A binder for ketohydroxyglutarate aldolase from Hyphomicrobiales had to cover a chemically mixed site, where strands and their neighboring loops placed acidic and basic side chains beside aromatic rings and exposed backbone. The problem was to bury that surface without leaving its polar groups short of partners.

Target sequence: MSGMKLTVTVDAQHVSVTDQIAETLSQRGFKVERVSRRGGAIFGSAEASVAQQLRSVEGVQDVQPERGYQLPPMTDLVPQ

Starting binder: QNEINLKAKSSEDFVKILDNIVDLLKEGKLKKGKYTKEEISAIIKQLAARYLSRIIIKRYIKALKEAEKNLSGSLAEIARYIIRGLEEALAQ

Modelled complex:
Amino acid sequence: MSGMKLTVTVDAQHVSVTDQIAETLSQRGFKVERVSRRGGAIFGSAEASVAQQLRSVEGVQDVQPERGYQLPPMTDLVPQ
Amino acid sequence: QNEINLKAKSSEDFVKILDNIVDLLKEGKLKKGKYTKEEISAIIKQLAARYLSRIIIKRYIKALKEAEKNLSGSLAEIARYIIRGLEEALAQ
């Protein structure tokens, strides 16, 4: 199975080290695609079996499927 | 270049847009562009509700309020309308 698109949320105490947490996740099999220090959010993908393990990494508050990725584009929402 | 562009296809895209907005506000370079202030609030609300968790929304509200403290005039007003959109998304 190809990887799941995931958003990892870093807890408040570790937001300042979000990049270090992203590296730890990468070592555990998470493919990091973007890191936002300001949001404390790490975007990427991993196999389903790996996704459960990511929650045990120190500083990780939550691991969830990427919000909205399965929904059609919001053409009426964003004018152009 | 420094104009608000709210075309997001994913949570990753929207976070990138918000990070750029905060950066440009702090630099005093953000321009409203083609959106009205009311459109900014409405679109931000809908994107945040669709793409962001409540934790991430709260973090961006905090970052925008910190950036706003050092602004005046139209930049401060733009920041307030973005914050309004995010706050309305939390109220849902």

All structures and binding outcomes here were computed, and none was measured. Each design was compared with its parent, the best binder up to that point, and every substitution was in the binder.

The design carrying S11N and A49Y was predicted to underperform its parent, the starting binder. S11, in helix 1, had hydrogen-bonded to target E66 through both backbone and side chain. N11 gave up those bonds, bonding to target T7 and resting against E66 and R67. Position 49, in helix 2, only grazed target R67 before and after, so the lost E66 bonds were a plausible but unisolated cause.

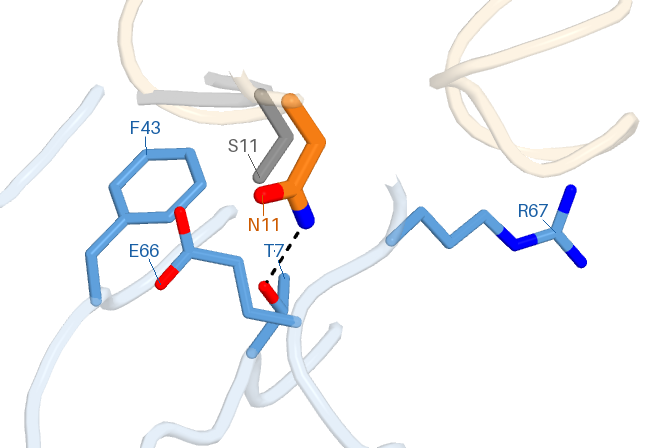
S11N near target T7, F43, E66 and R67, with the old side chain gray, the new one orange and target residues blue. Throughout, dashed lines are the polar contacts of just the one model drawn; only those that persist from model to model count as bonds in the text.

V15W and Y60L were expected to lower affinity sharply. V15, in helix 1, had lain against target F43, while Y60, in helix 3, had bonded to target S36 and covered R38 and G39. The variant could not be placed reliably. Tryptophan may have crowded a space suited to valine, or leucine may have been a poor replacement for a flat ring.

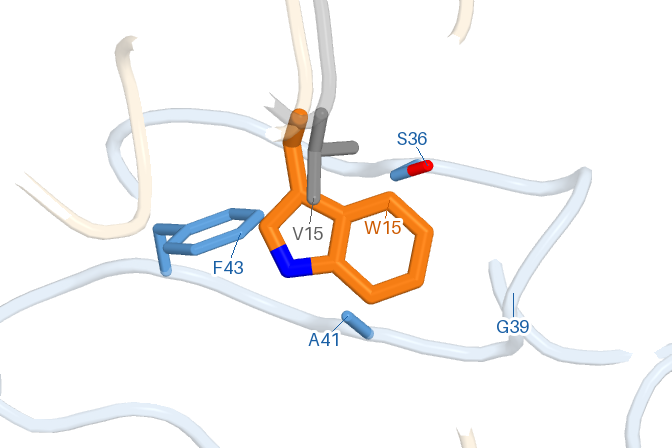
V15W near target S36, G39, A41 and F43.

The D19K, D23E variant, modelled with the target, seemed a far weaker binder. Both helix 1 aspartates had formed salt bridges with target R38, and D19 had also hydrogen-bonded to S36 and R38. No dependable pose emerged. Lysine would bring positive charge up to the arginine, and glutamate would keep its charge but shift it outward.

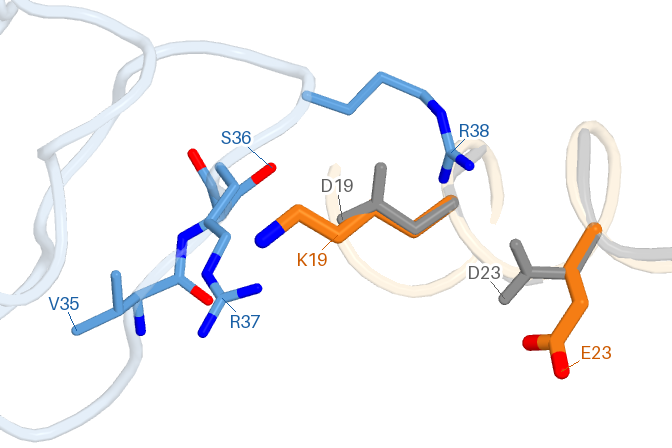
D19K and D23E laid onto the parent's pose, near target V35, S36, R37 and R38.

D19Y with Q46F gave what was predicted to be a much poorer binder. Its position on the target was unresolved. Q46, in helix 2, had only brushed target M74 and L77. The likelier trouble was at binder position 19, where a bulky neutral ring could not reproduce the salt bridge to target R38.

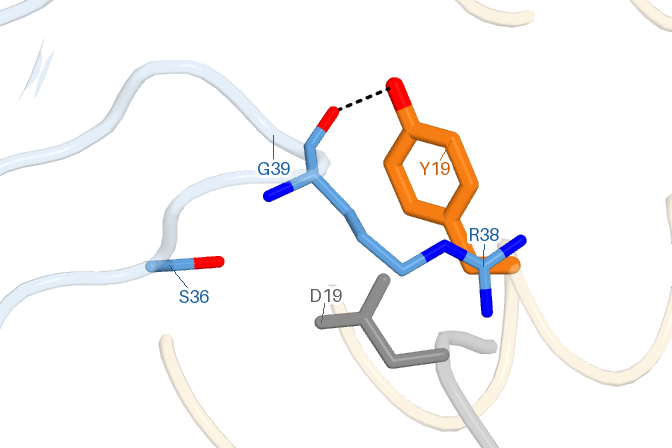
D19Y near target S36, R38 and G39.

The D19V and Y60H changes were predicted to hurt binding badly. Again no trustworthy complex formed. Valine had no polar side chain to offer target S36 or R38, and histidine was a smaller, more polar cover for target R38 and G39 than tyrosine. Either could have contributed.

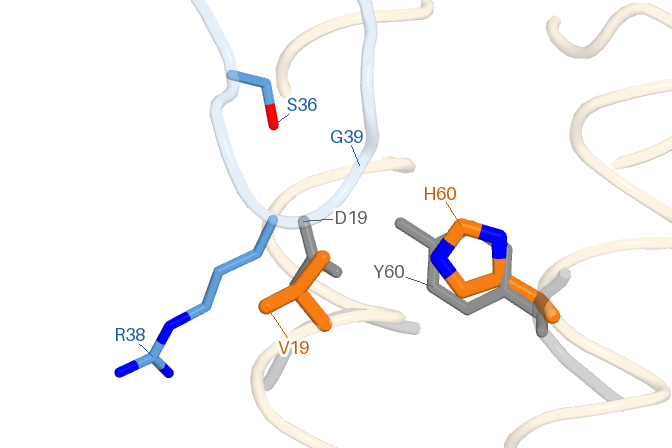
D19V and Y60H near target S36, R38 and G39.

The design carrying Q46E and Y60F was predicted to outperform the parent by a wide margin. F60 lost the hydrogen bond to target S36 but kept its ring against R38 and G39, while E46 stayed peripheral, just reaching target M74. The hydroxyl was evidently dispensable, perhaps because burying it cost more than its bond returned, though the two effects were not separated. This design became the parent.

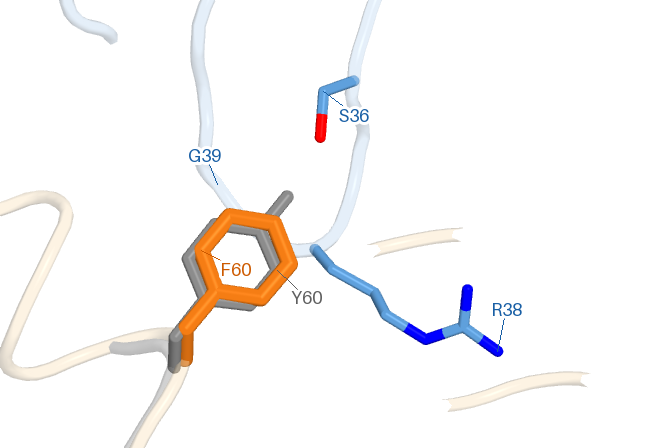
Y60F near target S36, R38 and G39.

D19S and Y35L were expected to reduce affinity greatly. S19 still hydrogen-bonded to target R38 but lost the salt bridge and the bond to S36. In a binder loop, L35 lay on target P79 as tyrosine had. Elsewhere, binder S11 lost a bond to target E66, and binder R59 gained one to the backbone of target G40. The result suggested that a neutral hydrogen bond could not replace the charge at position 19.

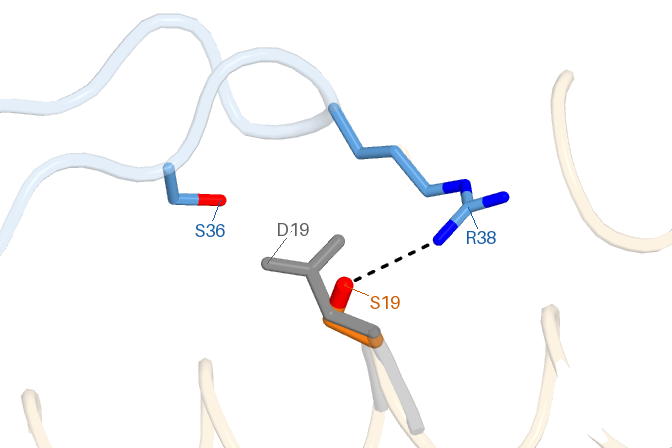
D19S near target S36 and R38.

The modelled S11Y, Y35F variant appeared far weaker than the parent. No reliable pose showed what became of the contacts. Phenylalanine preserved the ring that had met target P79, whereas tyrosine put a large ring where a small serine had bonded to target E66. Crowding at binder position 11 was the more natural inference.

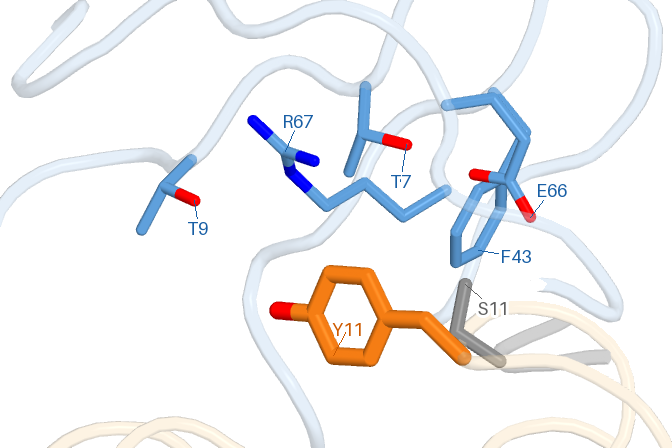
S11Y near target T7, T9, F43, E66 and R67.

D19Y with Y51F made for a much poorer predicted binder. This complex was also uncertain. Y51, in helix 2, had rested on target G68, and phenylalanine removed only its hydroxyl. D19Y had now fared badly with different companions, which pointed to the lost aspartate beside target S36 and R38.

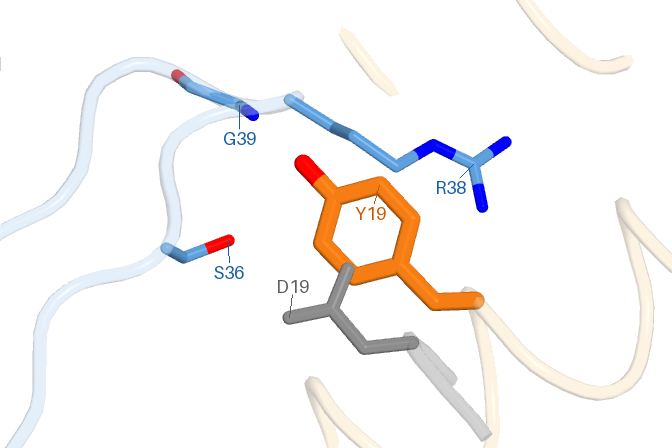
D19Y near target S36, R38 and G39.

The D23E and K26P changes were computed to damage binding severely. The binder found no settled placement. Removing K26 should have relieved a like-charge approach to target R38, but proline lacks the amide hydrogen a helix needs and may have distorted helix 1. The longer acid at position 23 also remained a possible cause.

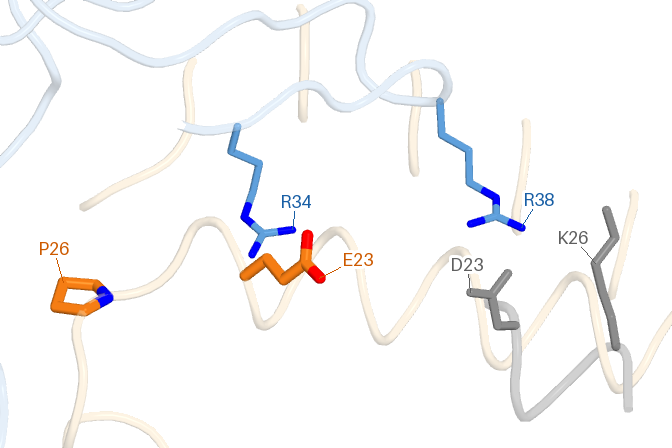
D23E and K26P laid onto the parent's pose, near target R34 and R38.

The design carrying I43R and I55R was predicted to bind better than the parent. I55, in helix 3, had scarcely reached target T9 and Q61, whereas the longer R55 packed against Q61. In helix 2, I43 had skimmed target L77, V78 and P79, and R43 made no lasting contact. Binder S10 and S11 gained hydrogen bonds to target E66 and T7, respectively, while binder R50 left target L71. Arginine's reach and polar tip plausibly suited that exposed strand surface, although the benefit could have been indirect. Both substitutions were carried forward.

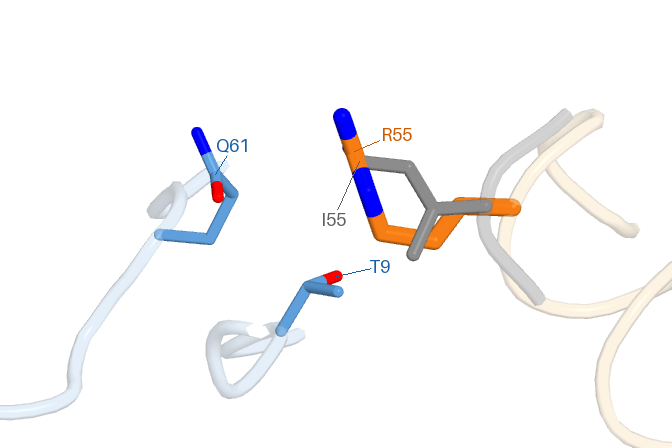
I55R near target T9 and Q61.

D23Q and F60W were expected to weaken affinity substantially. No convincing pose was obtained. Glutamine removed a charge that had paired with target R38, and tryptophan enlarged the ring lying on R38 and G39. Both thus disturbed the surroundings of the same arginine, and their effects could not be told apart.

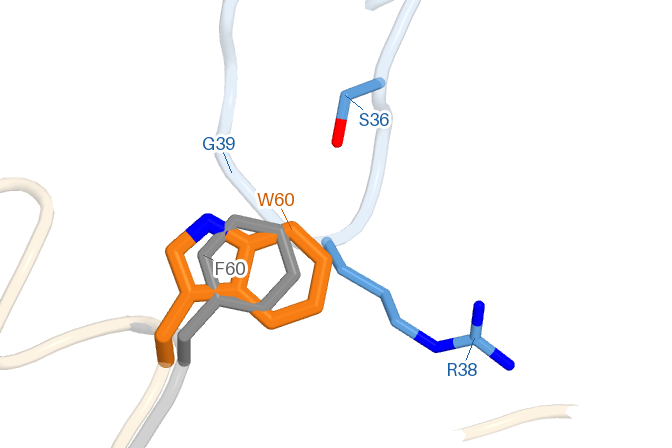
D23Q and F60W were modelled together, with F60W laid onto the parent's pose near target S36, R38 and G39.

The R50Y, Q92W variant, modelled in complex, seemed a much weaker binder. R50, in helix 2, had by now only fleeting contact with target R67 and Q70, and Y50 made a backbone hydrogen bond to R67. The binder's last residue had no steady contact in either form. These contacts did not explain the drop.

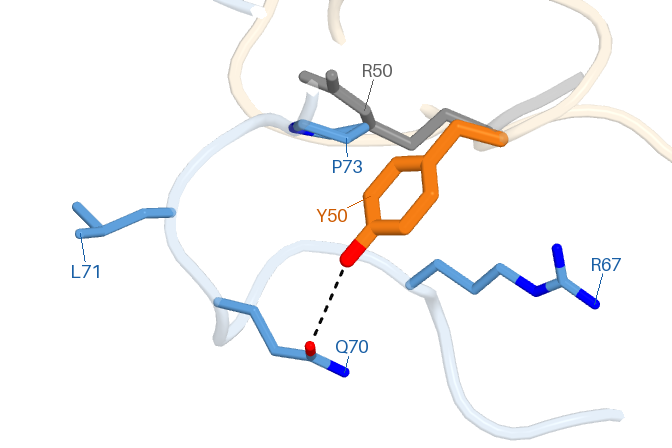
R50Y near target R67, Q70, L71 and P73, with the parent laid onto the new pose.

E12K with R59N yielded a better predicted binder than the parent. E12, in helix 1, had sat near two target acids, E33 and E66. K12 formed a salt bridge with E33 while keeping the packing on R34 and F43 and the backbone bond to E66. In helix 3, the shorter N59 retained its bond and packing at target G39 but let go of target V10, V15 and G40. Binder D19 added a salt bridge to target R34 and packing on R38, and binder R55 reached target A12. Turning repulsion into attraction at position 12 was a reasonable explanation, though not an isolated one. This became the new parent.

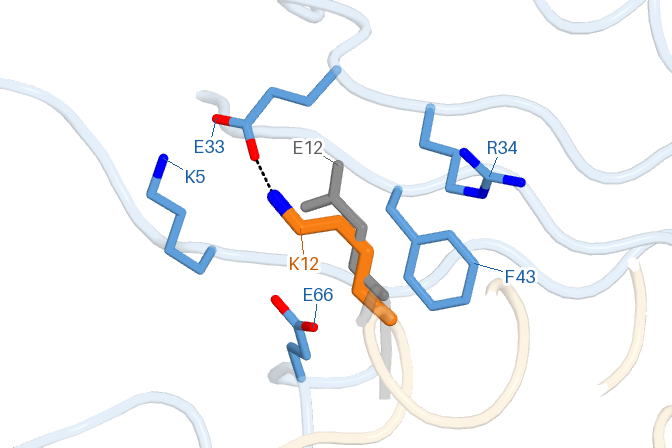
E12K near target K5, E33, R34, F43 and E66.

The K12E and R55M changes were predicted to hurt binding. E12 again faced target E33 and E66, and it bridged to R34 while binder D19 lost its own bridge there. M55 kept contact with target T9 but not A12 or Q61. The reversal supported a preference for lysine at position 12, but the reduced coverage at position 55 could also have accounted for it.

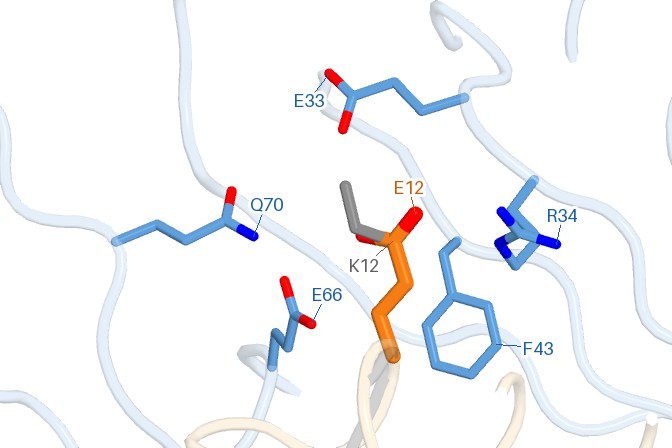
K12E near target E33, R34, F43, E66 and Q70.

The design carrying R50N and Y51L was predicted to roughly match the parent. N50 traded a backbone bond to target R67 for packing on Y69, and L51 spread from R67 onto G68 and Y69. Binder K9 gained a backbone pairing with target Y69. Binder S11 exchanged its bond to target T7 for contacts with F43 and R67, and binder D19 lost its bridge to target R34. Gains and losses apparently balanced, and the parent was retained.

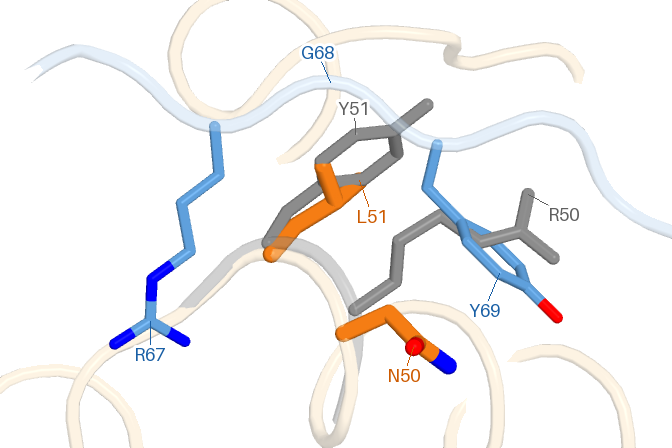
R50N and Y51L near target R67, G68 and Y69, with the parent laid onto the new pose.

S10L and R55K were expected to lower affinity steeply. In the loop before helix 1, L10 lay on target Y69 but could not keep serine's bond to E66. K55 preserved the charge yet only skirted the surface that arginine had covered at target T9, A12 and Q61. Binder S11 lost its bonds to target T7 and R67, and binder D13 replaced D19 as the salt-bridge partner of target R34. The shifts suggested a less favorable seating of helix 1, which either substitution might have caused.

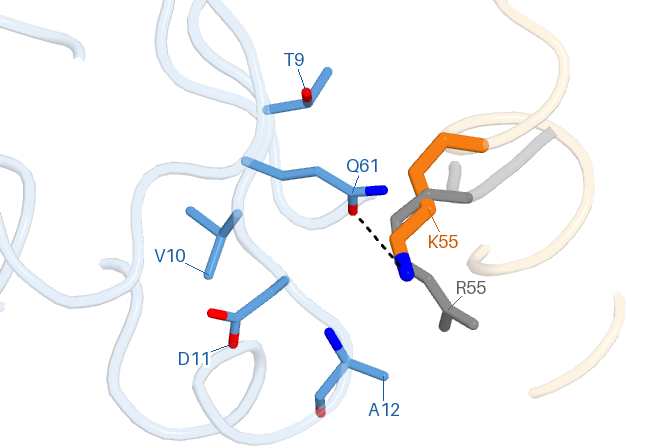
R55K near target T9, V10, D11, A12 and Q61.

The best design overall carried E12K, I43R, Q46E, I55R, R59N and Y60F. It was predicted to bind far better than the starting binder, with a confidently modelled interface.

Final binder: QNEINLKAKSSKDFVKILDNIVDLLKEGKLKKGKYTKEEISARIKELAARYLSRRIIKNFIKALKEAEKNLSGSLAEIARYIIRGLEEALAQ

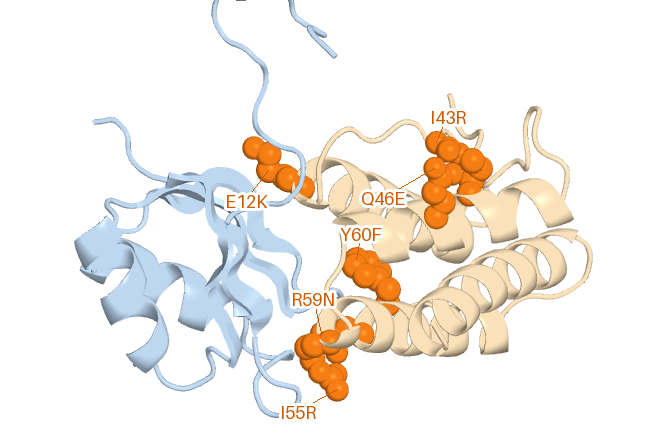
The final complex, with the target pale blue, the binder pale orange and the side chains that differ from the start as orange spheres.

The predictions favored a binder that surrounded target R38 with aspartates at positions 19 and 23, V22 alongside, and a phenylalanine at 60 lying over R38 and G39. They also favored small hydroxyl side chains at binder positions 10 and 11 near target E66 and T7, lysine at 12 facing target E33, and a compact valine at 15 on target F43. In helix 3, the preferred combination had arginine at 55 across target T9, A12 and Q61, and asparagine at 59 against the backbone of target G39. Binder positions 50 and 51 tolerated asparagine and leucine together.

The clearest thing to avoid was replacing D19, since every such design was predicted to bind far worse. Changes to D23, bulky residues at 10, 11 or 15, proline in helix 1, and leucine, histidine or tryptophan at 60 also accompanied large predicted losses. Because substitutions always came in pairs, each of these preferences remained an inference.